The target was a GIY-YIG nuclease family protein from Alphaproteobacteria.

Target sequence: MNKDDRKAAITAYKERKPKAAIYAIRCTAADALWVGPTLNPDSVQNRIWFTLRFGNHPNRDLQQAWTAHGADAFAIETLELFEPDADRYLRDNQLKDRAAHWRSKLDARPV

Starting nanobody, numbered sequentially along its chain: QLQLVESGGGLVQAGGSLRLSCTASGFTGAMGWFRQGPGKEREFVASINGDGSTTYYADSVKGRFTISRDNAKNTLYLQMNSLKSEDTAVYYCAAMELKWDEDIDDYSMTAYWGKGTRVTVSS

This is the structural model for those sequences.
């Protein structure tokens, strides 16, 4: 990568818009679904899978299902991707409201 | 800042055994081992929770590798038996810290990595 390509890559990274998501974790063997929000959709699966694999996820229900059924029984999917509000208060309410909507719609548990 | 120091890597013939160690001063959270073979991405090997009661293994190492920890010595271990040439890799100790983040009303994760110890399995 030459100097101009590097500068262009840095500029594109800085100009990308922030994203938020509502995601679902499904355990098919337990017929169970967990829904949560994230401000880091590109990394949320890695964080959760890493945490569950280490046996240290703070949601005991989710951790127990992982321990009982293993990684092969689990999948994650994005339910909604959106641009978070620039105002922190509105953003936090947006995350809460969108996650609650999906939990109600899918009869899902919190993560 | 948490420091992870691996040791125990080396050259071993196929079918042989090695024991890796990782010291993590004062850390009591979940820990594990990852590895990176030549030209490959870093992959999960094994992990253990903070009190040592729950372990996980990649399918490729089940039955051959055993993860354990001695919290009094702040040390994580990986016993590697029945080694294969496919096990040749740099092995990395990892530790995970979860903190409740009130700014996002969720947990944030920080992962810590050692510098690695090289394991070469000759056929």
């Amino acid at each position: 990568m030459n100097k101009d390509d590097r500068k262009a890559a840095i500029t594109a990274y800085k100009e990308r818009k922030p994203k938020a998501a509502i995601y679902a974790i499904r355990c098919t063997a337990a017929d169970a679904l967990w829904v949560g929000p994230t401000l880091n959709p590109d990394s949320v699966q890695n964080r959760i899978w890493f945490t569950l694999r280490f046996g240290n996820h703070p949601n005991r229900d989710l951790q127990q299902a992982w321990t009982a059924h293993g990684a092969d029984a689990f999948a994650i999917e994005t339910l909604e991707l959106f641009e978070p509000d620039a105002d922190r208060y509105l953003r936090d309410n947006q995350l809460k409201d969108r996650a609650a909507h999906w939990r109600s719609k899918l009869d899902a548990r919190p993560v | 800042q948490l420091q992870l120091v691996e040791s125990g890597g080396g050259l071993v013939q196929a079918g042989g055994s090695l024991r890796l160690s990782c010291t993590a001063s004062g850390f009591t959270g979940a820990m594990g081992w990852f590895r990176q073979g030549p030209g490959k991405e870093r992959e999960f090997v094994a992990s253990i929770n903070g009190d040592g009661s729950t372990t996980y293994y990649a399918d490729s190492v089940k039955g051959r590798f055993t993860i354990s920890r001695d919290n009094a010595k702040n040390t994580l271990y990986l016993q590697m038996n029945s080694l294969k040439s496919e096990d040749t890799a740099v092995y990395y100790c990892a530790a995970m810290e979860l903190k409740w983040d009130e700014d996002i009303d969720d947990y944030s994760m920080t992962a810590y990595w050692g510098k690695g110890t090289r394991v070469t399995v000759s056929s």

All structures and binding effects described here came from computation, not from measurement.

Predicted affinity for the D103S variant stayed about the same. The binder's D103 had formed a salt bridge with target R88. Serine gave that up but kept the backbone hydrogen bond to target R91, suggesting that the charge pair added little. The starting nanobody remained the working design.

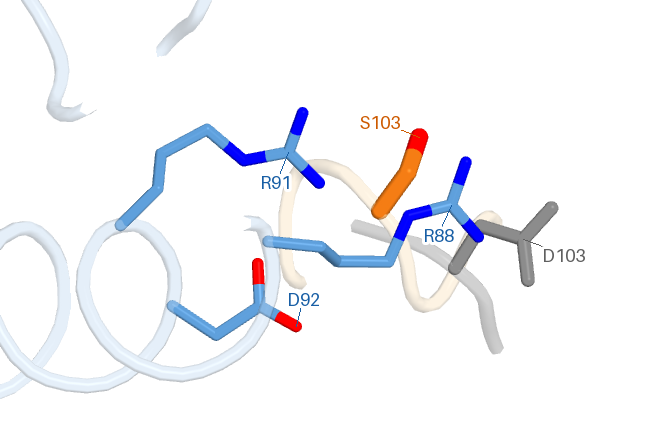
D103S is shown with the old side chain in gray, the new one in orange, and target R88, R91 and D92 in blue. Dashes in these pictures mark polar contacts in a single prediction; the description keeps to bonds found in a majority of the models.

Versus the working design, A30I+M96N+D103S+A111V was predicted to bind better. I30 kept alanine's contacts with target F54 and N56 and also reached G55. N96 stayed against target F50 and F54, lost methionine's contact with T51, and hydrogen-bonded to N56. S103 again dropped the salt bridge, and binder V111 met target F50 as alanine had. A closer fit around target G55 and N56 may explain the gain, though no change could be credited alone. This became the working design.

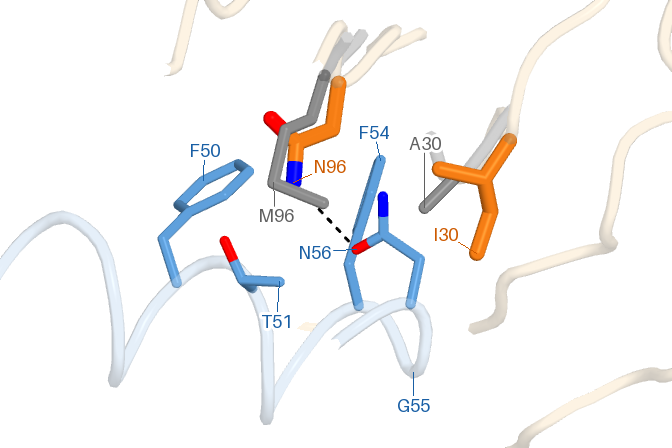
M96N and A30I are shown with target F50, T51, F54, G55 and N56.

All told, the A94L variant was expected to bind the target far more weakly. The binder's A94 had rested against target F54, and with leucine the complex could not be modelled reliably. The space beside that ring probably fit a methyl group and little more. The change was dropped.

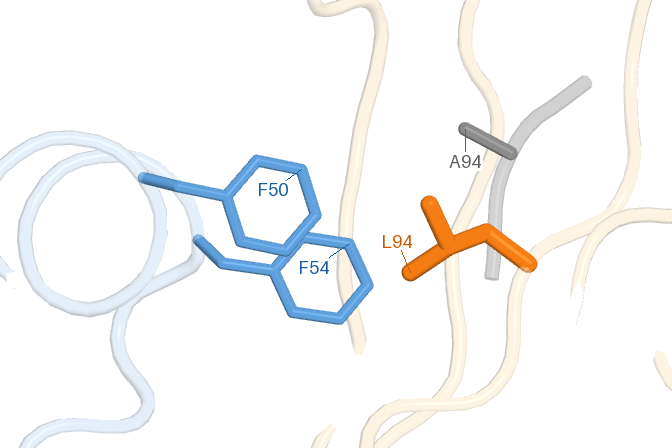
A94L is shown with target F50 and F54.

Relative to the working design, G32K+N96V+L98W+V111I seemed to leave predicted complex formation about the same, but the binder sat differently. W98 lay against target P37 and V111, whereas leucine had met P58. V96 lost asparagine's contacts with target F50, F54 and N56. Binder position 111 left target F50 and only grazed P58, while position 32 traded a faint contact with target F54 for faint ones with N59, P110 and V111. The contacts did not explain why this arrangement fared as well, and it was not carried forward.

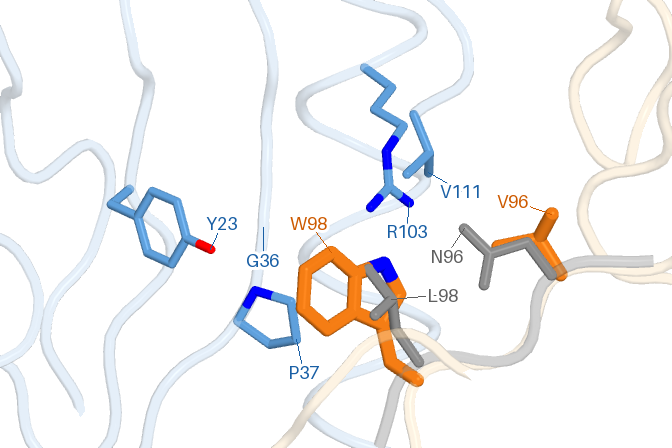
L98W and N96V are shown near target Y23, P37 and V111, with the old binder laid onto the new pose.

The binder was given S103W+I104V+Y107M, and the predicted outcome for binding was a decline. No dependable placement emerged. Previously, I104 had touched target L39, Y107 had lain against target P58, and the backbones of S103 and Y107 had hydrogen-bonded to target R91 and R47, respectively. Lost packing or the added bulk of tryptophan could have unsettled this loop. The working design was kept.

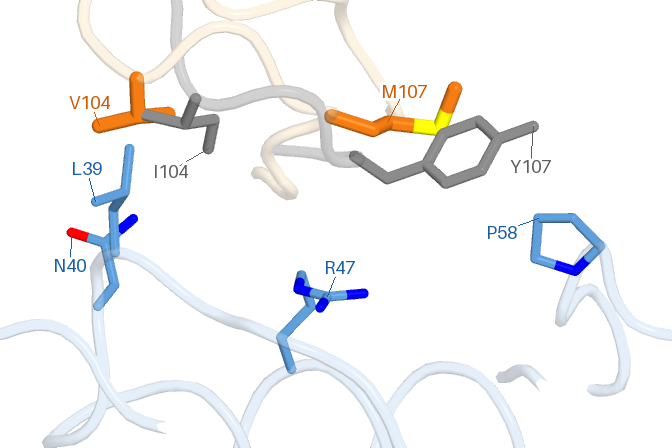
I104V and Y107M are shown with target L39, N40, R47 and P58, with the variant laid onto the earlier design's pose.

Predicted affinity for the L98K variant went down sharply. The binder's L98 had leaned on target P58, and the lysine variant had no well-defined bound structure. A proline ring offers nonpolar surface and nothing to offset a charge, which probably made lysine a poor neighbor. Leucine stayed.

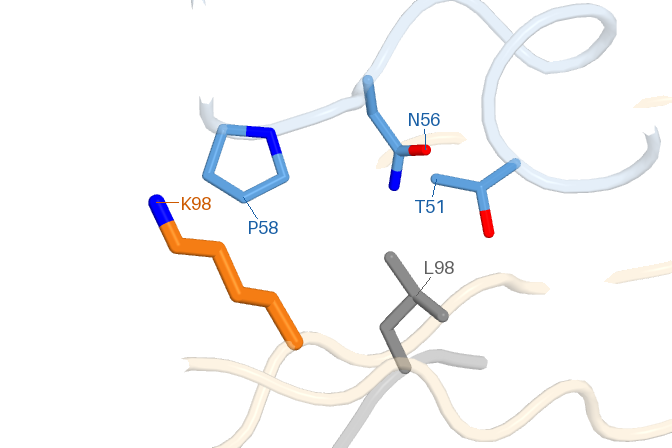
L98K is shown with target T51, N56 and P58.

Versus the working design, S47Y was predicted to bind far worse. The binder's S47 had sat against target F54 and hydrogen-bonded to its backbone. Tyrosine also carries a hydroxyl, but at the end of a large ring that likely had no room so close to the target's main chain. The variant could not be placed with confidence and was set aside.

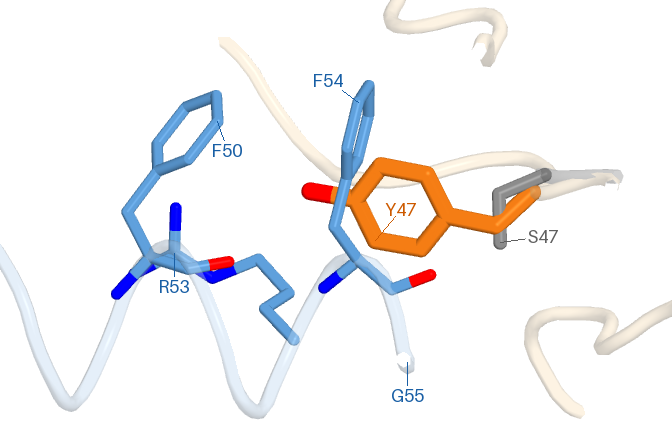
S47Y is shown with target F50, R53, F54 and G55, with the variant laid onto the earlier design's pose.

All told, the S103D variant was computed to bind the target about as strongly as the working design. Aspartate restored the salt bridge with target R88 and kept the backbone hydrogen bond to R91. The swap had now been neutral in both directions, perhaps because pairing the charges barely repaid the cost of taking them from water. The working design kept serine.

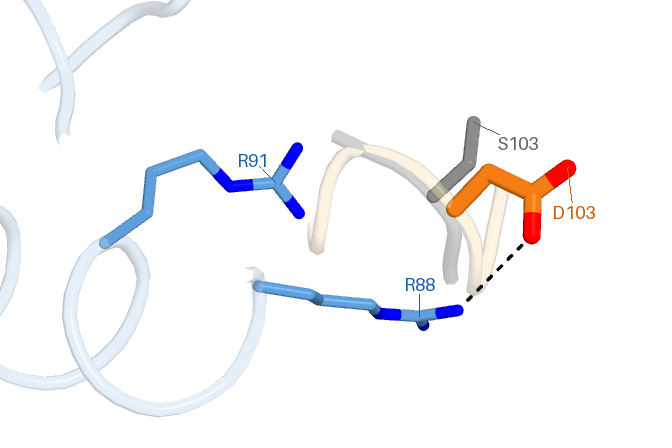
S103D is shown with target R88 and R91.

Relative to the working design, L98Q+D106Y+M109D seemed to strongly disfavor complex formation in the prediction, which gave no trustworthy structure. The changes removed the leucine next to target P58, the aspartate paired with target R47, and the methionine lying across target R47 and F50. Two nonpolar side chains thus became polar while a salt bridge partner vanished, and any of these could have been responsible. None was retained.

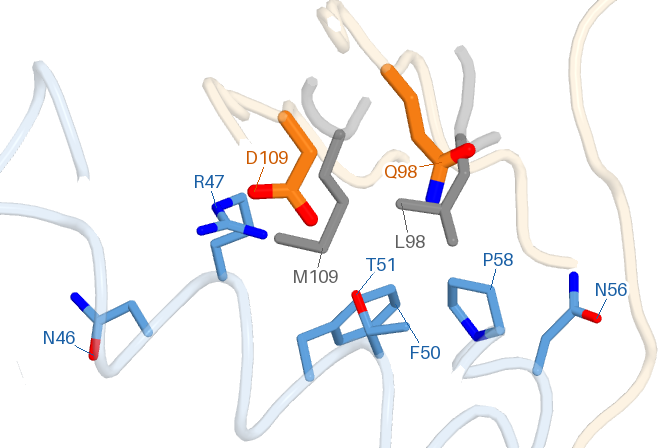
M109D and L98Q are shown with target R47, F50, T51, N56 and P58.

With I30A+S103D+I104Y+M109P made to the binder, the computed outcome for binding was a decline. A30 no longer reached target G55, and both P109 and the unchanged N96 lost touch with target F50. In exchange, D103 paired with target R88 but lost the bond to R91, Y104 added target N40 to L39, and L98 gained target T51. Thinner coverage of target F50 and G55 plausibly outweighed these additions. The working design stood.

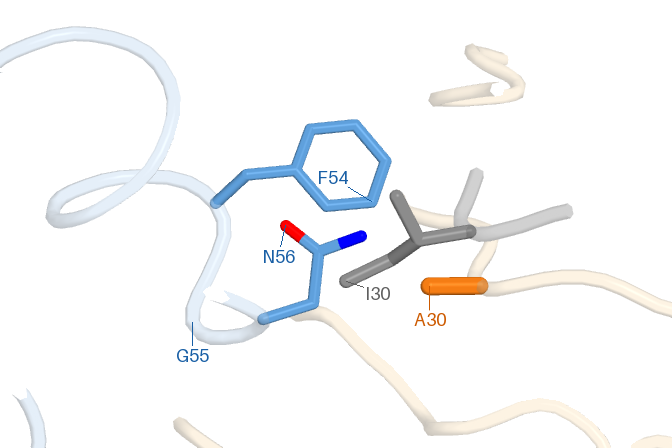
I30A is shown with target F54, G55 and N56.

Predicted affinity for the I30N+L98V+E102D variant went up by a large margin. Where isoleucine had offered only packing, N30 hydrogen-bonded to the backbones of target F54 and G55, a good use of an amide where a helix ends and leaves main-chain groups free. The shorter V98 only brushed target T51, N56 and P58, while binder W100 came onto P58. D102 gave up glutamate's salt bridge and backbone hydrogen bond with target R88 for a backbone hydrogen bond to target K96.

Elsewhere, binder N96 gained a backbone hydrogen bond to target N56, I104 reached target D92, and F44 lost target F54. The gain could have come from any of the changes or from this wider resettling. The variant became the working design.

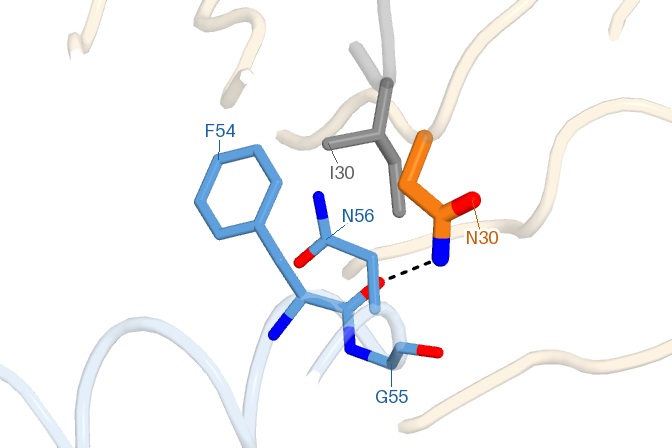
I30N is shown with target F54, G55 and N56.

Versus the new working design, S47D+Y56D+S103A+D106Y was predicted to bind far worse, and its position on the target was uncertain. Binder Y56 and S103 had made only glancing contacts, but S47 had hydrogen-bonded to the backbone of target R53 and D106 had paired with target R47. A carboxylate near that backbone and the lost salt bridge were the likelier causes, though neither was isolated. The variant was dropped.

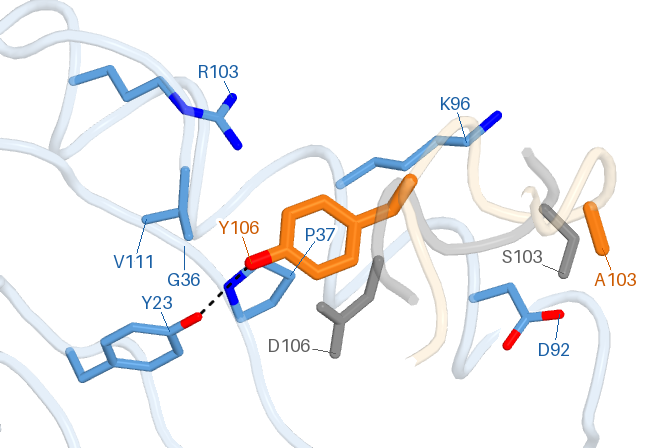
D106Y and S103A are shown with target Y23, P37, D92 and K96.

All told, the S47D+I104E+Y107L+M109Y variant was expected to bind the target much more weakly, and it yielded no reliable complex. Binder Y107 had nestled among target R47, T51, H57 and P58, with hydrogen bonds to R47 and T51, and leucine lacked both its ring and its hydroxyl. I104E put a negative charge where isoleucine had met target L95 and the acidic D92. M109Y replaced a flexible side chain against target R47 and F50, and S47D again replaced the serine bonded to target R53. Each could have hurt, and none was kept.

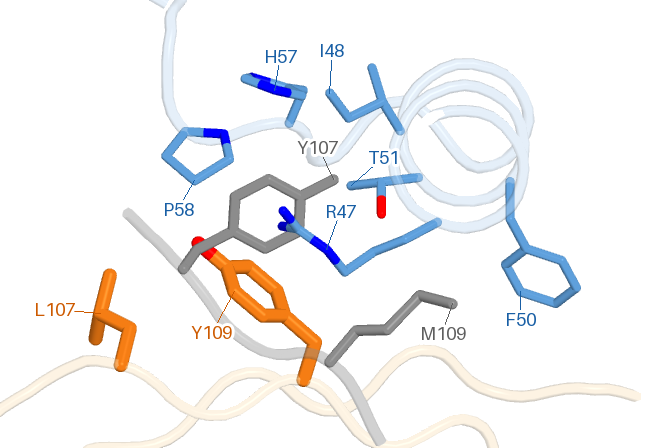
Y107L and M109Y are shown with target R47, F50, T51, H57 and P58, with the variant laid onto the earlier design's pose.

Relative to the working design, N30V+I104N+M109P seemed to greatly disfavor modelled complex formation. V30 still touched target F54 and N56 but could not make asparagine's hydrogen bonds. N104 left target D92 and L95 to hydrogen-bond with T38, L39 and N40, and binder D105 picked up target L39 and L95. P109 kept target R47 and F50. However, binder N96 lost target F50, W100 lost target P58, and D102 lost target K96. The new polar contacts apparently did not make up for those disturbed, and the working design was unchanged.

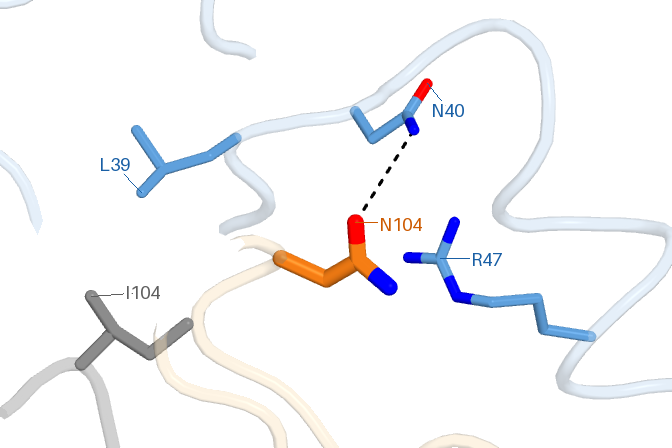
I104N is shown with target L39, N40 and R47, with the old binder laid onto the new pose.

The change A94W was made to the binder, and the predicted outcome for binding was a steep decline. As with leucine, replacing the alanine that met target F54 left no credible bound structure, supporting the inference that this site had no room for bulk. Alanine stayed.

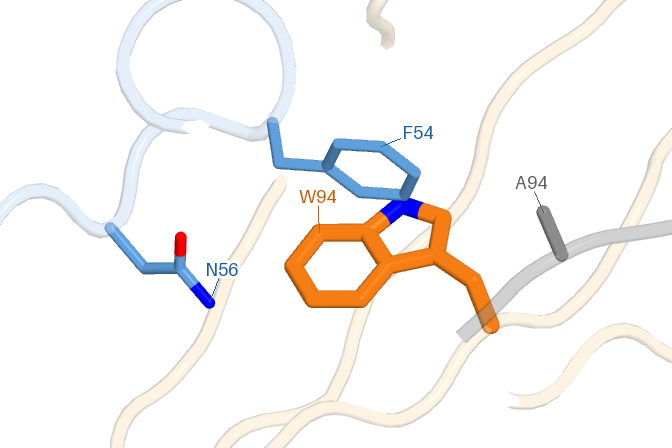
A94W is shown with target F54 and N56.

Predicted affinity for the N30Y variant went up. Tyrosine gave up asparagine's hydrogen bonds to the target backbone and lay across target F54, G55 and N56. A broad ring may suit this spot because glycine leaves the main chain open to close packing, and the hydrogen bonds were evidently replaceable. The change was kept.

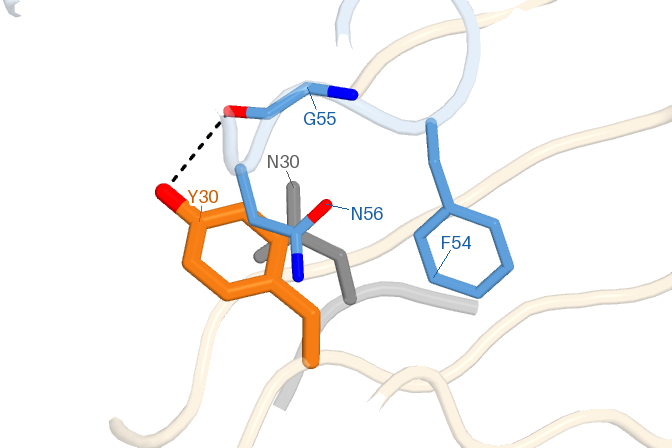
N30Y is shown with target F54, G55 and N56.

That variant was the best overall and differed from the start by A30Y+M96N+L98V+E102D+D103S+A111V. It was predicted to bind far better than the starting nanobody, with a confidently modelled interface.

Final sequence: QLQLVESGGGLVQAGGSLRLSCTASGFTGYMGWFRQGPGKEREFVASINGDGSTTYYADSVKGRFTISRDNAKNTLYLQMNSLKSEDTAVYYCAANEVKWDDSIDDYSMTVYWGKGTRVTVSS

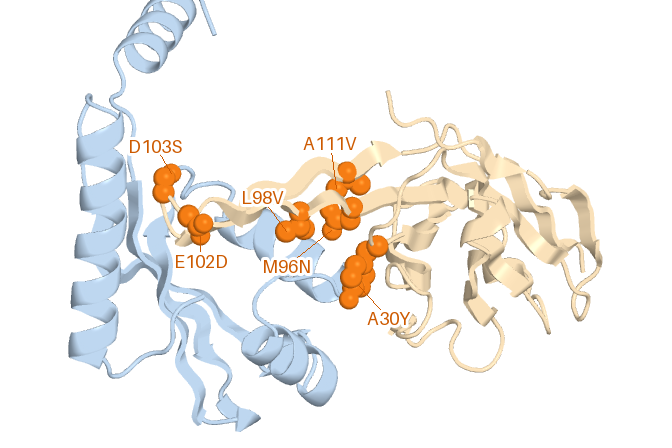
The whole final complex is shown with the target in pale blue, the binder in pale orange, and the side chains that differ from the start as orange spheres.

The predictions favored a binder that surrounded the target's helical F50 and F54 with mostly nonpolar side chains. Binder F34, M109, V111 and W113 covered F50, while Y30, F34, S47, A94 and N96 covered F54. Single changes gave the firmest guidance: tyrosine at binder position 30, and small side chains at 47 and 94.

Along the adjoining target loop, the favored design offered an amide at position 96 to hydrogen-bond with N56, and V98, W100 and Y107 around P58. Binder Y107 also hydrogen-bonded to target T51, the acidic D106 paired with target R47, and the nonpolar I104 met target D92 and L95. Support for these choices came mostly from contacts and combined changes, so it was less certain.

The predictions argued most clearly against bulk at binder positions 47 and 94 and lysine at 98. Aspartate at 47, tyrosine at 106, and replacements of I104, Y107 or M109 appeared only in combinations predicted to bind more weakly. A salt bridge from binder position 103 to target R88 brought no clear predicted benefit, so the better prospect was a close, uncrowded fit to the target from R47 to P58.